Interviewer: One loop arginine in our target, a bacterial DUF1993 domain-containing protein, meets both chains of the starting antibody Fv.

Target: MRYTTSSIAYAAIDQMFKGLTLSLDKAAAHAKASGVDETVYTSWRLAPDMFTMARQVQIACDIAVRGLTRLSGAEPPSFPDTEKTFAELKERIAMAQAHVKSLDVAKIDADPDADITVPMRDTTMTFKRHQFLAHFILPNVYFHVTAAYLNLRNAGVPLGKGDFLARS

Starting Fv: VH: EVQLLESGGGLVQPGGSLRLSCAASGFTISSNAMYWVRQAPGKGLEWVSSIYGLYGKTYYADSVKGRFTISRDNSKNTLYLQMNSLRAEDTAVYYCARLVKDEYGTYFAYWGQGTLVTVSS VL: DIQMTQSPSSLSASVGDRVTITCRASQSVFDRLNWYQQKPGKAPKLLIYAANYLQSGVPSRFSGSGSGTDFTLTISSLQPEDFATYYCQQIGSAPLTFGQGTKLEIK

Structure prediction before any mutation:
Amino acid sequence: MRYTTSSIAYAAIDQMFKGLTLSLDKAAAHAKASGVDETVYTSWRLAPDMFTMARQVQIACDIAVRGLTRLSGAEPPSFPDTEKTFAELKERIAMAQAHVKSLDVAKIDADPDADITVPMRDTTMTFKRHQFLAHFILPNVYFHVTAAYLNLRNAGVPLGKGDFLARS
Amino acid sequence: EVQLLESGGGLVQPGGSLRLSCAASGFTISSNAMYWVRQAPGKGLEWVSSIYGLYGKTYYADSVKGRFTISRDNSKNTLYLQMNSLRAEDTAVYYCARLVKDEYGTYFAYWGQGTLVTVSS
Amino acid sequence: DIQMTQSPSSLSASVGDRVTITCRASQSVFDRLNWYQQKPGKAPKLLIYAANYLQSGVPSRFSGSGSGTDFTLTISSLQPEDFATYYCQQIGSAPLTFGQGTKLEIK
Repeated sequence: MRYTTSSIAYAAIDQMFKGLTLSLDKAAAHAKASGVDETVYTSWRLAPDMFTMARQVQIACDIAVRGLTRLSGAEPPSFPDTEKTFAELKERIAMAQAHVKSLDVAKIDADPDADITVPMRDTTMTFKRHQFLAHFILPNVYFHVTAAYLNLRNAGVPLGKGDFLARS
Repeated sequence: EVQLLESGGGLVQPGGSLRLSCAASGFTISSNAMYWVRQAPGKGLEWVSSIYGLYGKTYYADSVKGRFTISRDNSKNTLYLQMNSLRAEDTAVYYCARLVKDEYGTYFAYWGQGTLVTVSS
Repeated sequence: DIQMTQSPSSLSASVGDRVTITCRASQSVFDRLNWYQQKPGKAPKLLIYAANYLQSGVPSRFSGSGSGTDFTLTISSLQPEDFATYYCQQIGSAPLTFGQGTKLEIK
């Protein structure tokens, strides 16, 4: 098997989104068993200036979808950030997975040492295309999936590393 | 240059139907969340309907569910709003809008000029 | 549904004045709050998003602040072209909702 931008990206994103979906399933079961409204969990945050659990999921989805879409040369899609329930968040993950699967793999894998310029709010960033995956997309996906996991664990959901890694 | 051009408004009797169109240029509607927002005369803005995602999942305000249908024709790069069983309270200027997102937030940076729908006997 | 309440409903001011408009959400929307300007017969124009980020091409006299339920739009030195109606909008919860508007008129 050849290590390519797409093969590394899809393997990593599939694992993280599967683990996140499993964690959300456990959170939904925990909320139901405890008689607690789901929005207590989805609005949970580790500190007043940190993003909510729901926003962590939304950002993880956006980084994966929009980042890989940029590598494919296509226009990045926009998704609204209105999810309040675990079912809505799982649907958001499923929409992100479907979009990533639709991308042109050959275009993602082309010219891994060429530059890609990514606009930011106040600046632009330039990466080698393979570094855009390794140094921007994946670290951000890991960060936000981990943050969502930690929010749920901190709120009392019985999660472990096996859930995060999609091994449970 | 991003542009949105609505058409299809007009005068219609209660219970009637109209189809609004929003022709998009400078971007691909299938890659974007697209919205209909309306504004009754002298009133504020109200979300009506949206469509987004690879397969075009649709969403509606409670006030229009079952009567309005949002759709898109990706080959024509055009958004539609089919409005059935129209009521006087549906009288408004109807805007189409494109959702935009960056790393800080989500917003409507692009709006059409609007098309007036008047529902009156 | 999250109700967005703007204050005041209308305001008279002179060129050069500092103007503040407030927006209150019935539930927390965190930073998912946008401000739009609308002139008669025109579509809304985005001014500020995510509570305090100024849209490209919008003059720096416009600023936004707040989080959670209470938000403010400020115009530091009013210009003739700023006489318009201003709307806040939450985009953090479905259905997306707008404030009722604040009409800013010349004094």

How should we read the comparisons?

Designer: Every statement about binding comes from a predicted interface, so structures and outcomes alike are computed, not measured. Numbering is sequential along each chain, and that arginine is target R121. Each variant is built on and compared with the best design so far, the incumbent.

Interviewer: What happens with heavy-chain F27→L in CDR-H1 and light-chain R32→Y in CDR-L1?

Designer: Predicted affinity falls sharply. Y32 replaces a like-charge encounter with target R55 by packing and a hydrogen bond, while L27 loses a faint touch on target E75. Hydrogen bonds to target R121 and K84 vanish elsewhere, but neither mutation can be singled out.

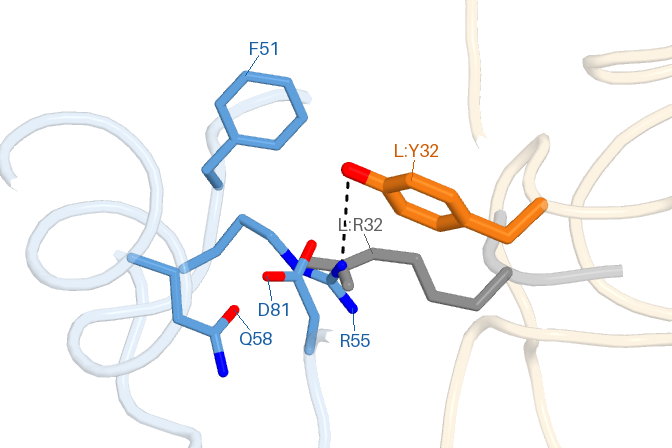
Light-chain R32→Y beside target R55 and Q58, with the old side chain gray, the new one orange and target residues blue. Only one of the repeated predictions is pictured each time, with dashes for its possible hydrogen bonds; the text goes by what most predictions agree on, which may be fewer bonds.

Interviewer: And light-chain Y53→D, in CDR-L2?

Designer: It is predicted to bind far more weakly. The tyrosine lies against target R121, and with aspartate the complex cannot be placed reliably. Opposite charge apparently cannot replace the ring.

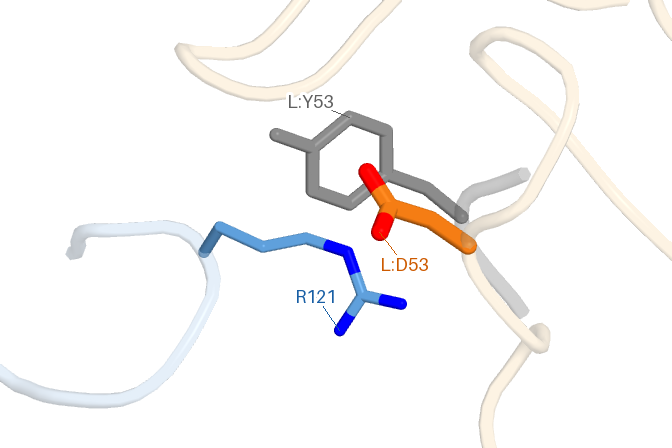
Light-chain Y53→D near target R121, overlaid on the incumbent's pose.

Interviewer: What about heavy-chain G53→I and K101→R with light-chain R32→Y?

Designer: Predicted affinity decreases steeply, and no dependable pose emerges. In the incumbent, CDR-H3's K101 forms salt bridges with target D62 and D81, G53 grazes target F79, and R32 neighbours target R55. Larger side chains may not fit, though the cause is unresolved.

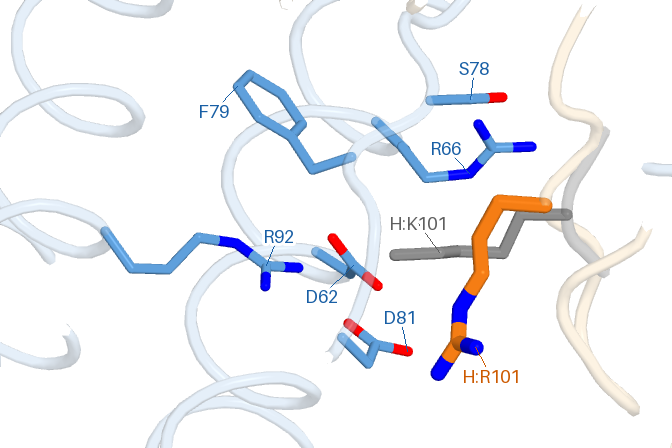
Heavy-chain K101→R near target D62 and D81, overlaid on the incumbent's pose.

Interviewer: Take heavy-chain R98→K in CDR-H3 and light-chain G92→D in CDR-L3.

Designer: Predicted affinity rises, making this the incumbent. Where glycine only brushes the target, D92 forms a salt bridge with target K84, while K98 gives up one with target E75. The new pairing plausibly outweighs the loss, but neither mutation appears alone.

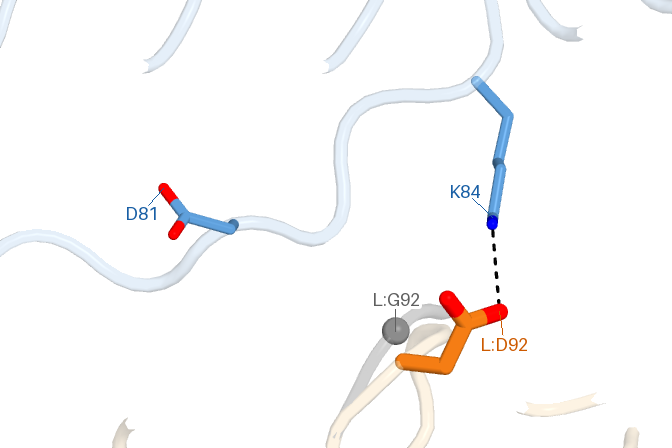
Light-chain G92→D beside target D81 and K84.

Interviewer: How about heavy-chain Y104→W with light-chain D31→L and Y49→S?

Designer: They are predicted to diminish binding greatly. W104 still rests on target R121, but framework S49 loses the hydrogen bond to it, and L31 loses a salt bridge to target R55. Removing both arginines' polar partners probably hurts.

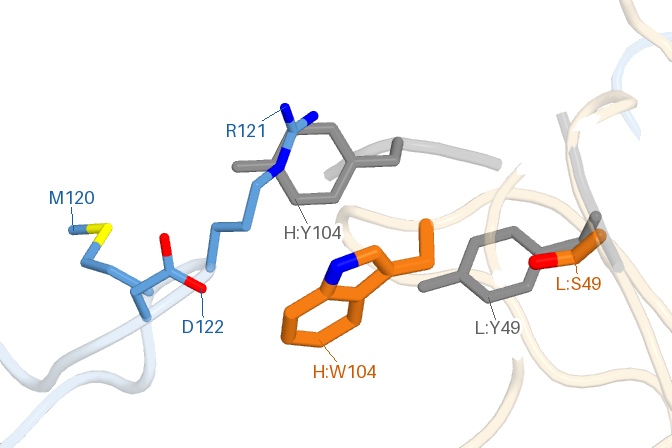
Heavy-chain Y104→W and light-chain Y49→S around target M120 and R121.

Interviewer: And heavy-chain Y52→Q, in CDR-H2?

Designer: Predicted affinity falls a long way, leaving the pose uncertain. Y52 covers target F79, P80 and M95, a hydrophobic patch that likely suits an aromatic ring better than a polar amide.

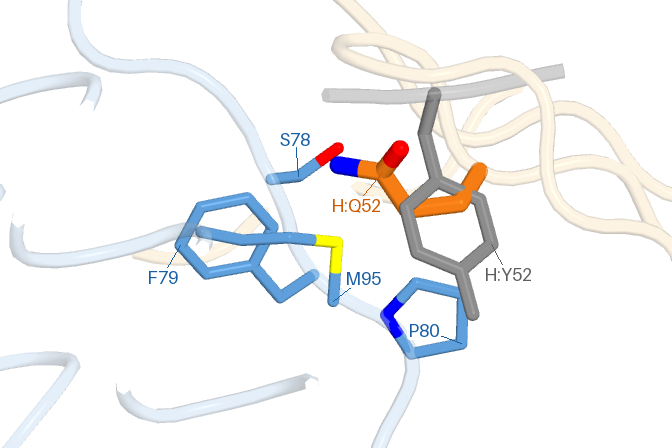
Heavy-chain Y52→Q at target F79, P80 and M95.

Interviewer: What do light-chain F30→I, D31→Q and L54→Y do?

Designer: Predicted affinity decreases. I30 retains little of the phenylalanine's packing against target R45 and T52, neutral Q31 drops the salt bridge to target R55, and Y54 loses a backbone hydrogen bond to target R121. Any of these could contribute.

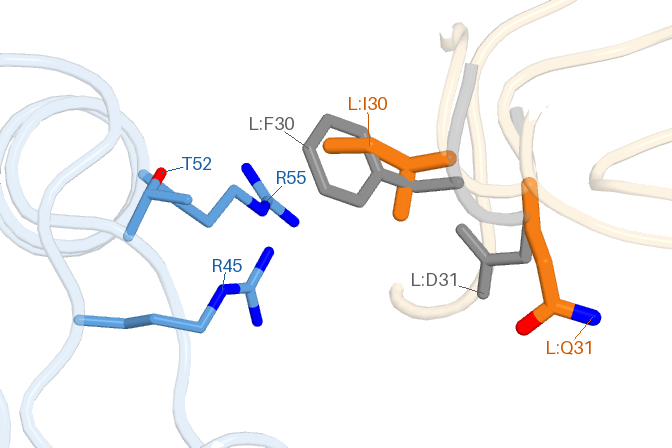
Light-chain F30→I and D31→Q near target R45, T52 and R55.

Interviewer: Consider heavy-chain T106→L with light-chain S93→R.

Designer: This variant is predicted to bind more weakly. L106 adds packing against target P80 and D81, but R93 trades a hydrogen bond to target K84 for contact between positive side chains. Repulsion may outweigh the packing.

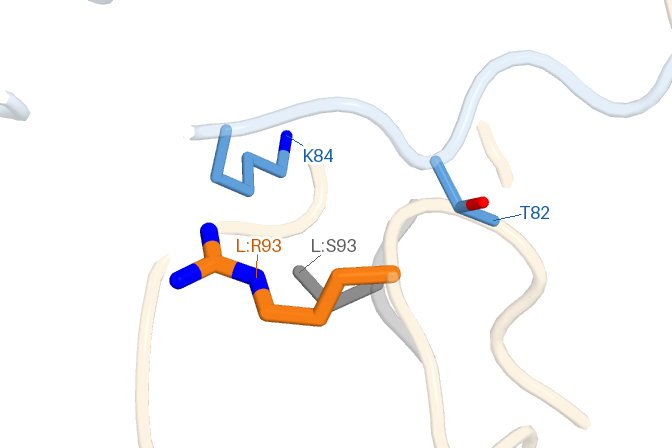
Light-chain S93→R beside target T82 and K84.

Interviewer: And heavy-chain Y55→D, in CDR-H2?

Designer: Predicted affinity falls markedly. Y55 only skims target A98, D55 has no stable contact, and neighbouring heavy-chain L54 leaves target S102. These modest changes do not fully explain so large an effect.

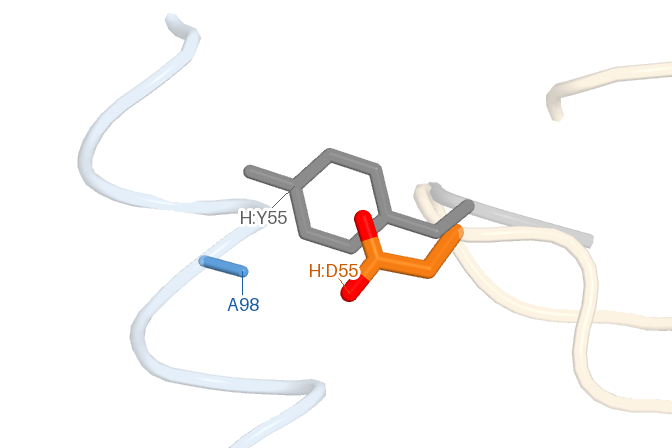
Heavy-chain Y55→D near target A98.

Interviewer: What about light-chain F30→E, in CDR-L1?

Designer: It is predicted to boost binding, and joins the incumbent. Packing against target R45 and T52 gives way to a salt bridge with R45, suggesting that this basic patch prefers a carboxylate to a hydrophobic group.

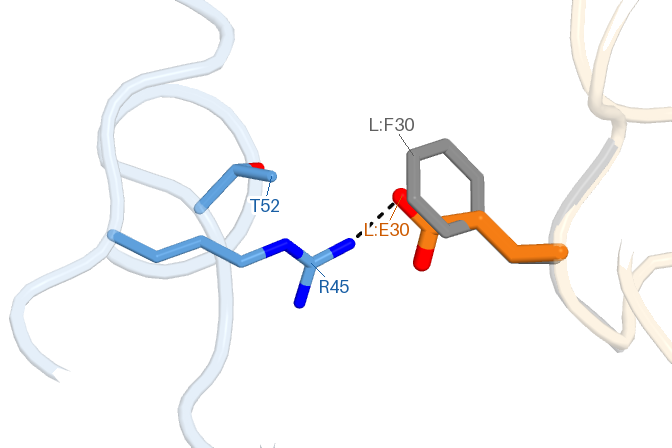
Light-chain F30→E beside target R45 and T52.

Interviewer: Suppose we combine heavy-chain S31→N with light-chain N52→S and Y53→N?

Designer: Predicted affinity decreases. N31 gains hydrogen bonds to the target backbone at E75 and S78, and light-chain position 52 stays unengaged. N53 loses most of the ring's contact with target R121, the likeliest cost.

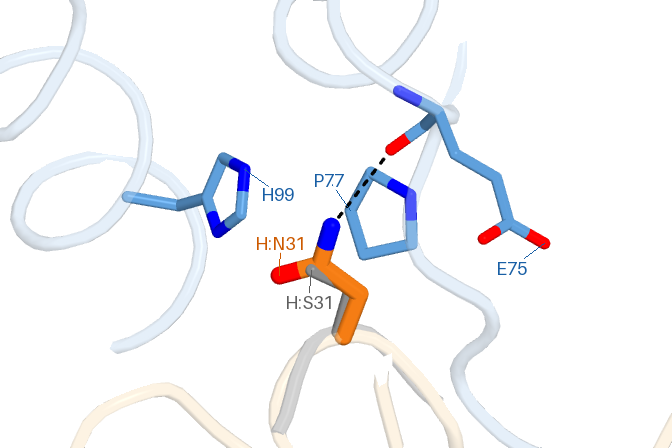
Heavy-chain S31→N near target E75 and P77.

Interviewer: How do light-chain E30→R and Y53→R fare?

Designer: The pair is predicted to bind much more weakly. R30 loses the salt bridge to target R45 and approaches target R55, while R53 puts positive charge where the ring meets target R121. Both plausibly repel.

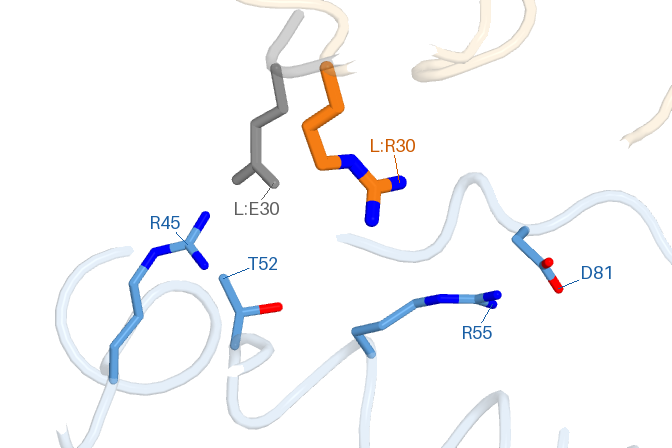
Light-chain E30→R near target R45 and R55.

Interviewer: And heavy-chain F27→H with light-chain Y53→E and D92→H?

Designer: Predicted affinity falls. H27, like phenylalanine, hardly reaches target E75. The losses at the other positions look more important: E53 abandons target R121, and H92 forfeits the salt bridge and backbone hydrogen bond to target K84.

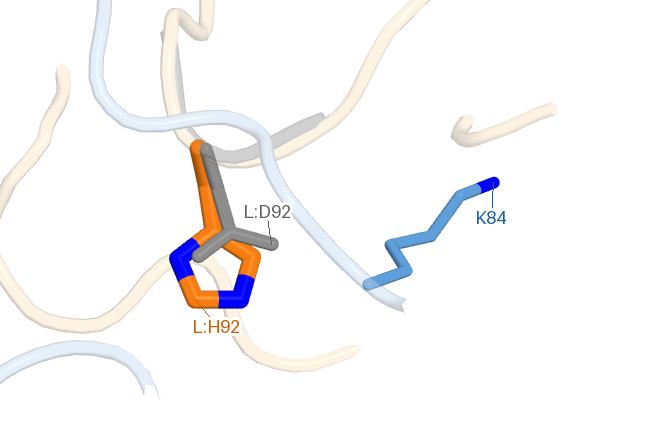
Light-chain D92→H beside target K84.

Interviewer: What of heavy-chain Y52→L and K57→R with light-chain Y53→K?

Designer: Together they are predicted to diminish binding. L52 keeps target P80 but loses F79 and M95, R57 loses lysine's salt bridge to target E91, and K53 scarcely meets target R121. Even similar chemistry may need the original shape.

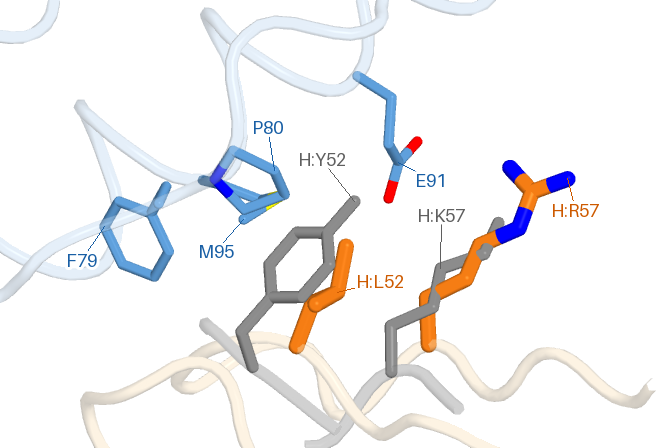
Heavy-chain Y52→L and K57→R at target F79, P80, E91 and M95.

Interviewer: And light-chain N52→S alone?

Designer: Predicted affinity is essentially unchanged, so the incumbent stays. Neither side chain makes a lasting target contact from this CDR-L2 position.

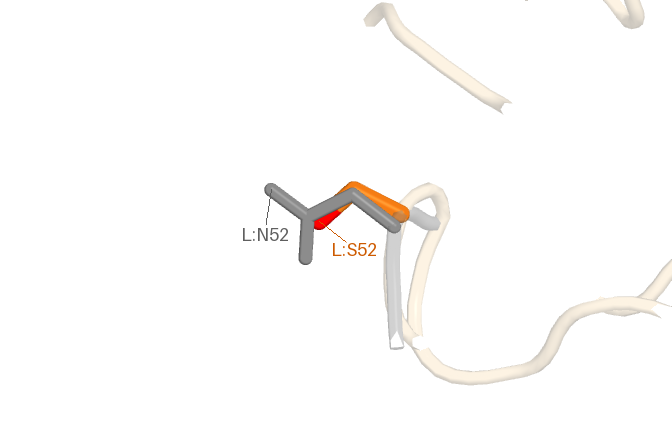
Light-chain N52→S, with no target residue close enough to draw.

Interviewer: What about heavy-chain S31→N alone?

Designer: Predicted affinity holds about level, and the mutation is not kept. A glancing contact becomes a backbone-to-backbone hydrogen bond with target S78, without evident benefit. These two neutral results point to light-chain Y53→N as the liability in the earlier combination.

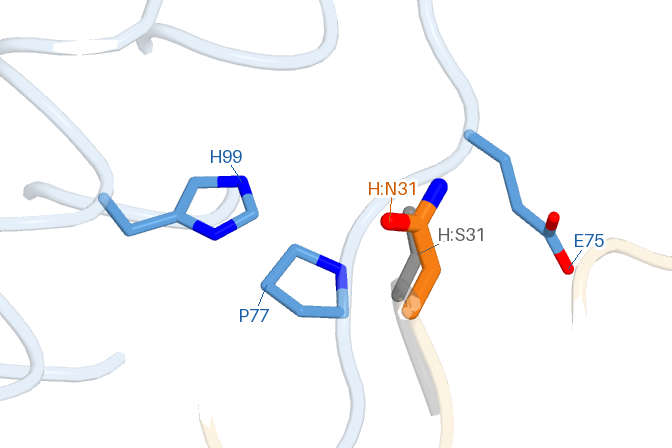
Heavy-chain S31→N near target E75, P77 and H99.

Interviewer: And heavy-chain S31→N and N32→Q in CDR-H1, with V100→S in CDR-H3?

Designer: This variant is predicted to bind more tightly and becomes the incumbent. N31 again bonds to the backbone of target S78. Q32 exchanges a hydrogen bond to target E75 for bonds to S78 and the P76 backbone, perhaps through its longer reach, while S100 loses a faint contact with S78. Since S31→N alone is neutral, the gain seems to need at least one companion.

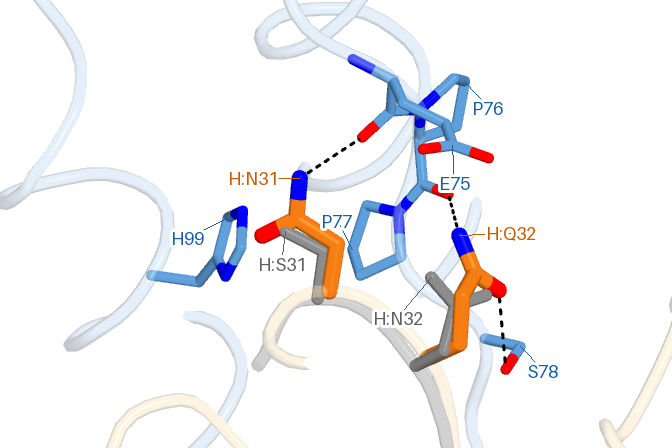
Heavy-chain S31→N and N32→Q along target E75, P76, P77 and S78.

Interviewer: Which design comes out best overall?

Designer: That one, with predicted affinity far above the start and a confidently modelled interface. It carries heavy-chain S31→N, N32→Q, R98→K and V100→S, plus light-chain F30→E and G92→D.

Final Fv: VH: EVQLLESGGGLVQPGGSLRLSCAASGFTISNQAMYWVRQAPGKGLEWVSSIYGLYGKTYYADSVKGRFTISRDNSKNTLYLQMNSLRAEDTAVYYCAKLSKDEYGTYFAYWGQGTLVTVSS VL: DIQMTQSPSSLSASVGDRVTITCRASQSVEDRLNWYQQKPGKAPKLLIYAANYLQSGVPSRFSGSGSGTDFTLTISSLQPEDFATYYCQQIDSAPLTFGQGTKLEIK

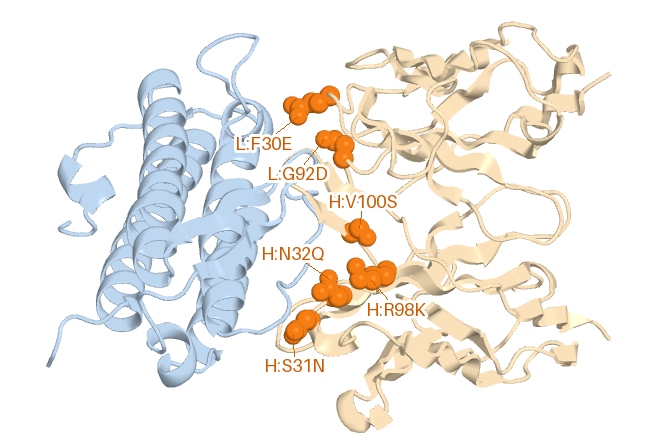
The whole final complex, with the target pale blue, the binder pale orange and side chains that differ from the start as orange spheres.

Interviewer: So what does this target want from a binder?

Designer: The predictions favor acidic side chains at light-chain 30, 31 and 92, facing target R45, R55 and K84. Target R121 differs: it appears to prefer tyrosines, especially light-chain Y53, supported by light-chain Y49 and heavy-chain Y104.

They also favor aromatic heavy-chain Y52 over target F79, P80 and M95, and hydrogen bonds from heavy-chain 31 and 32 to the target loop around S78. Heavy-chain K57 pairs with target E91, and K101 with target D62 and D81, though neither lysine is varied alone.

They argue against adding positive charge beside the target's basic residues, replacing the rings at heavy-chain 52 or light-chain 53, and putting aspartate at heavy-chain 55, however lightly its tyrosine seems to touch.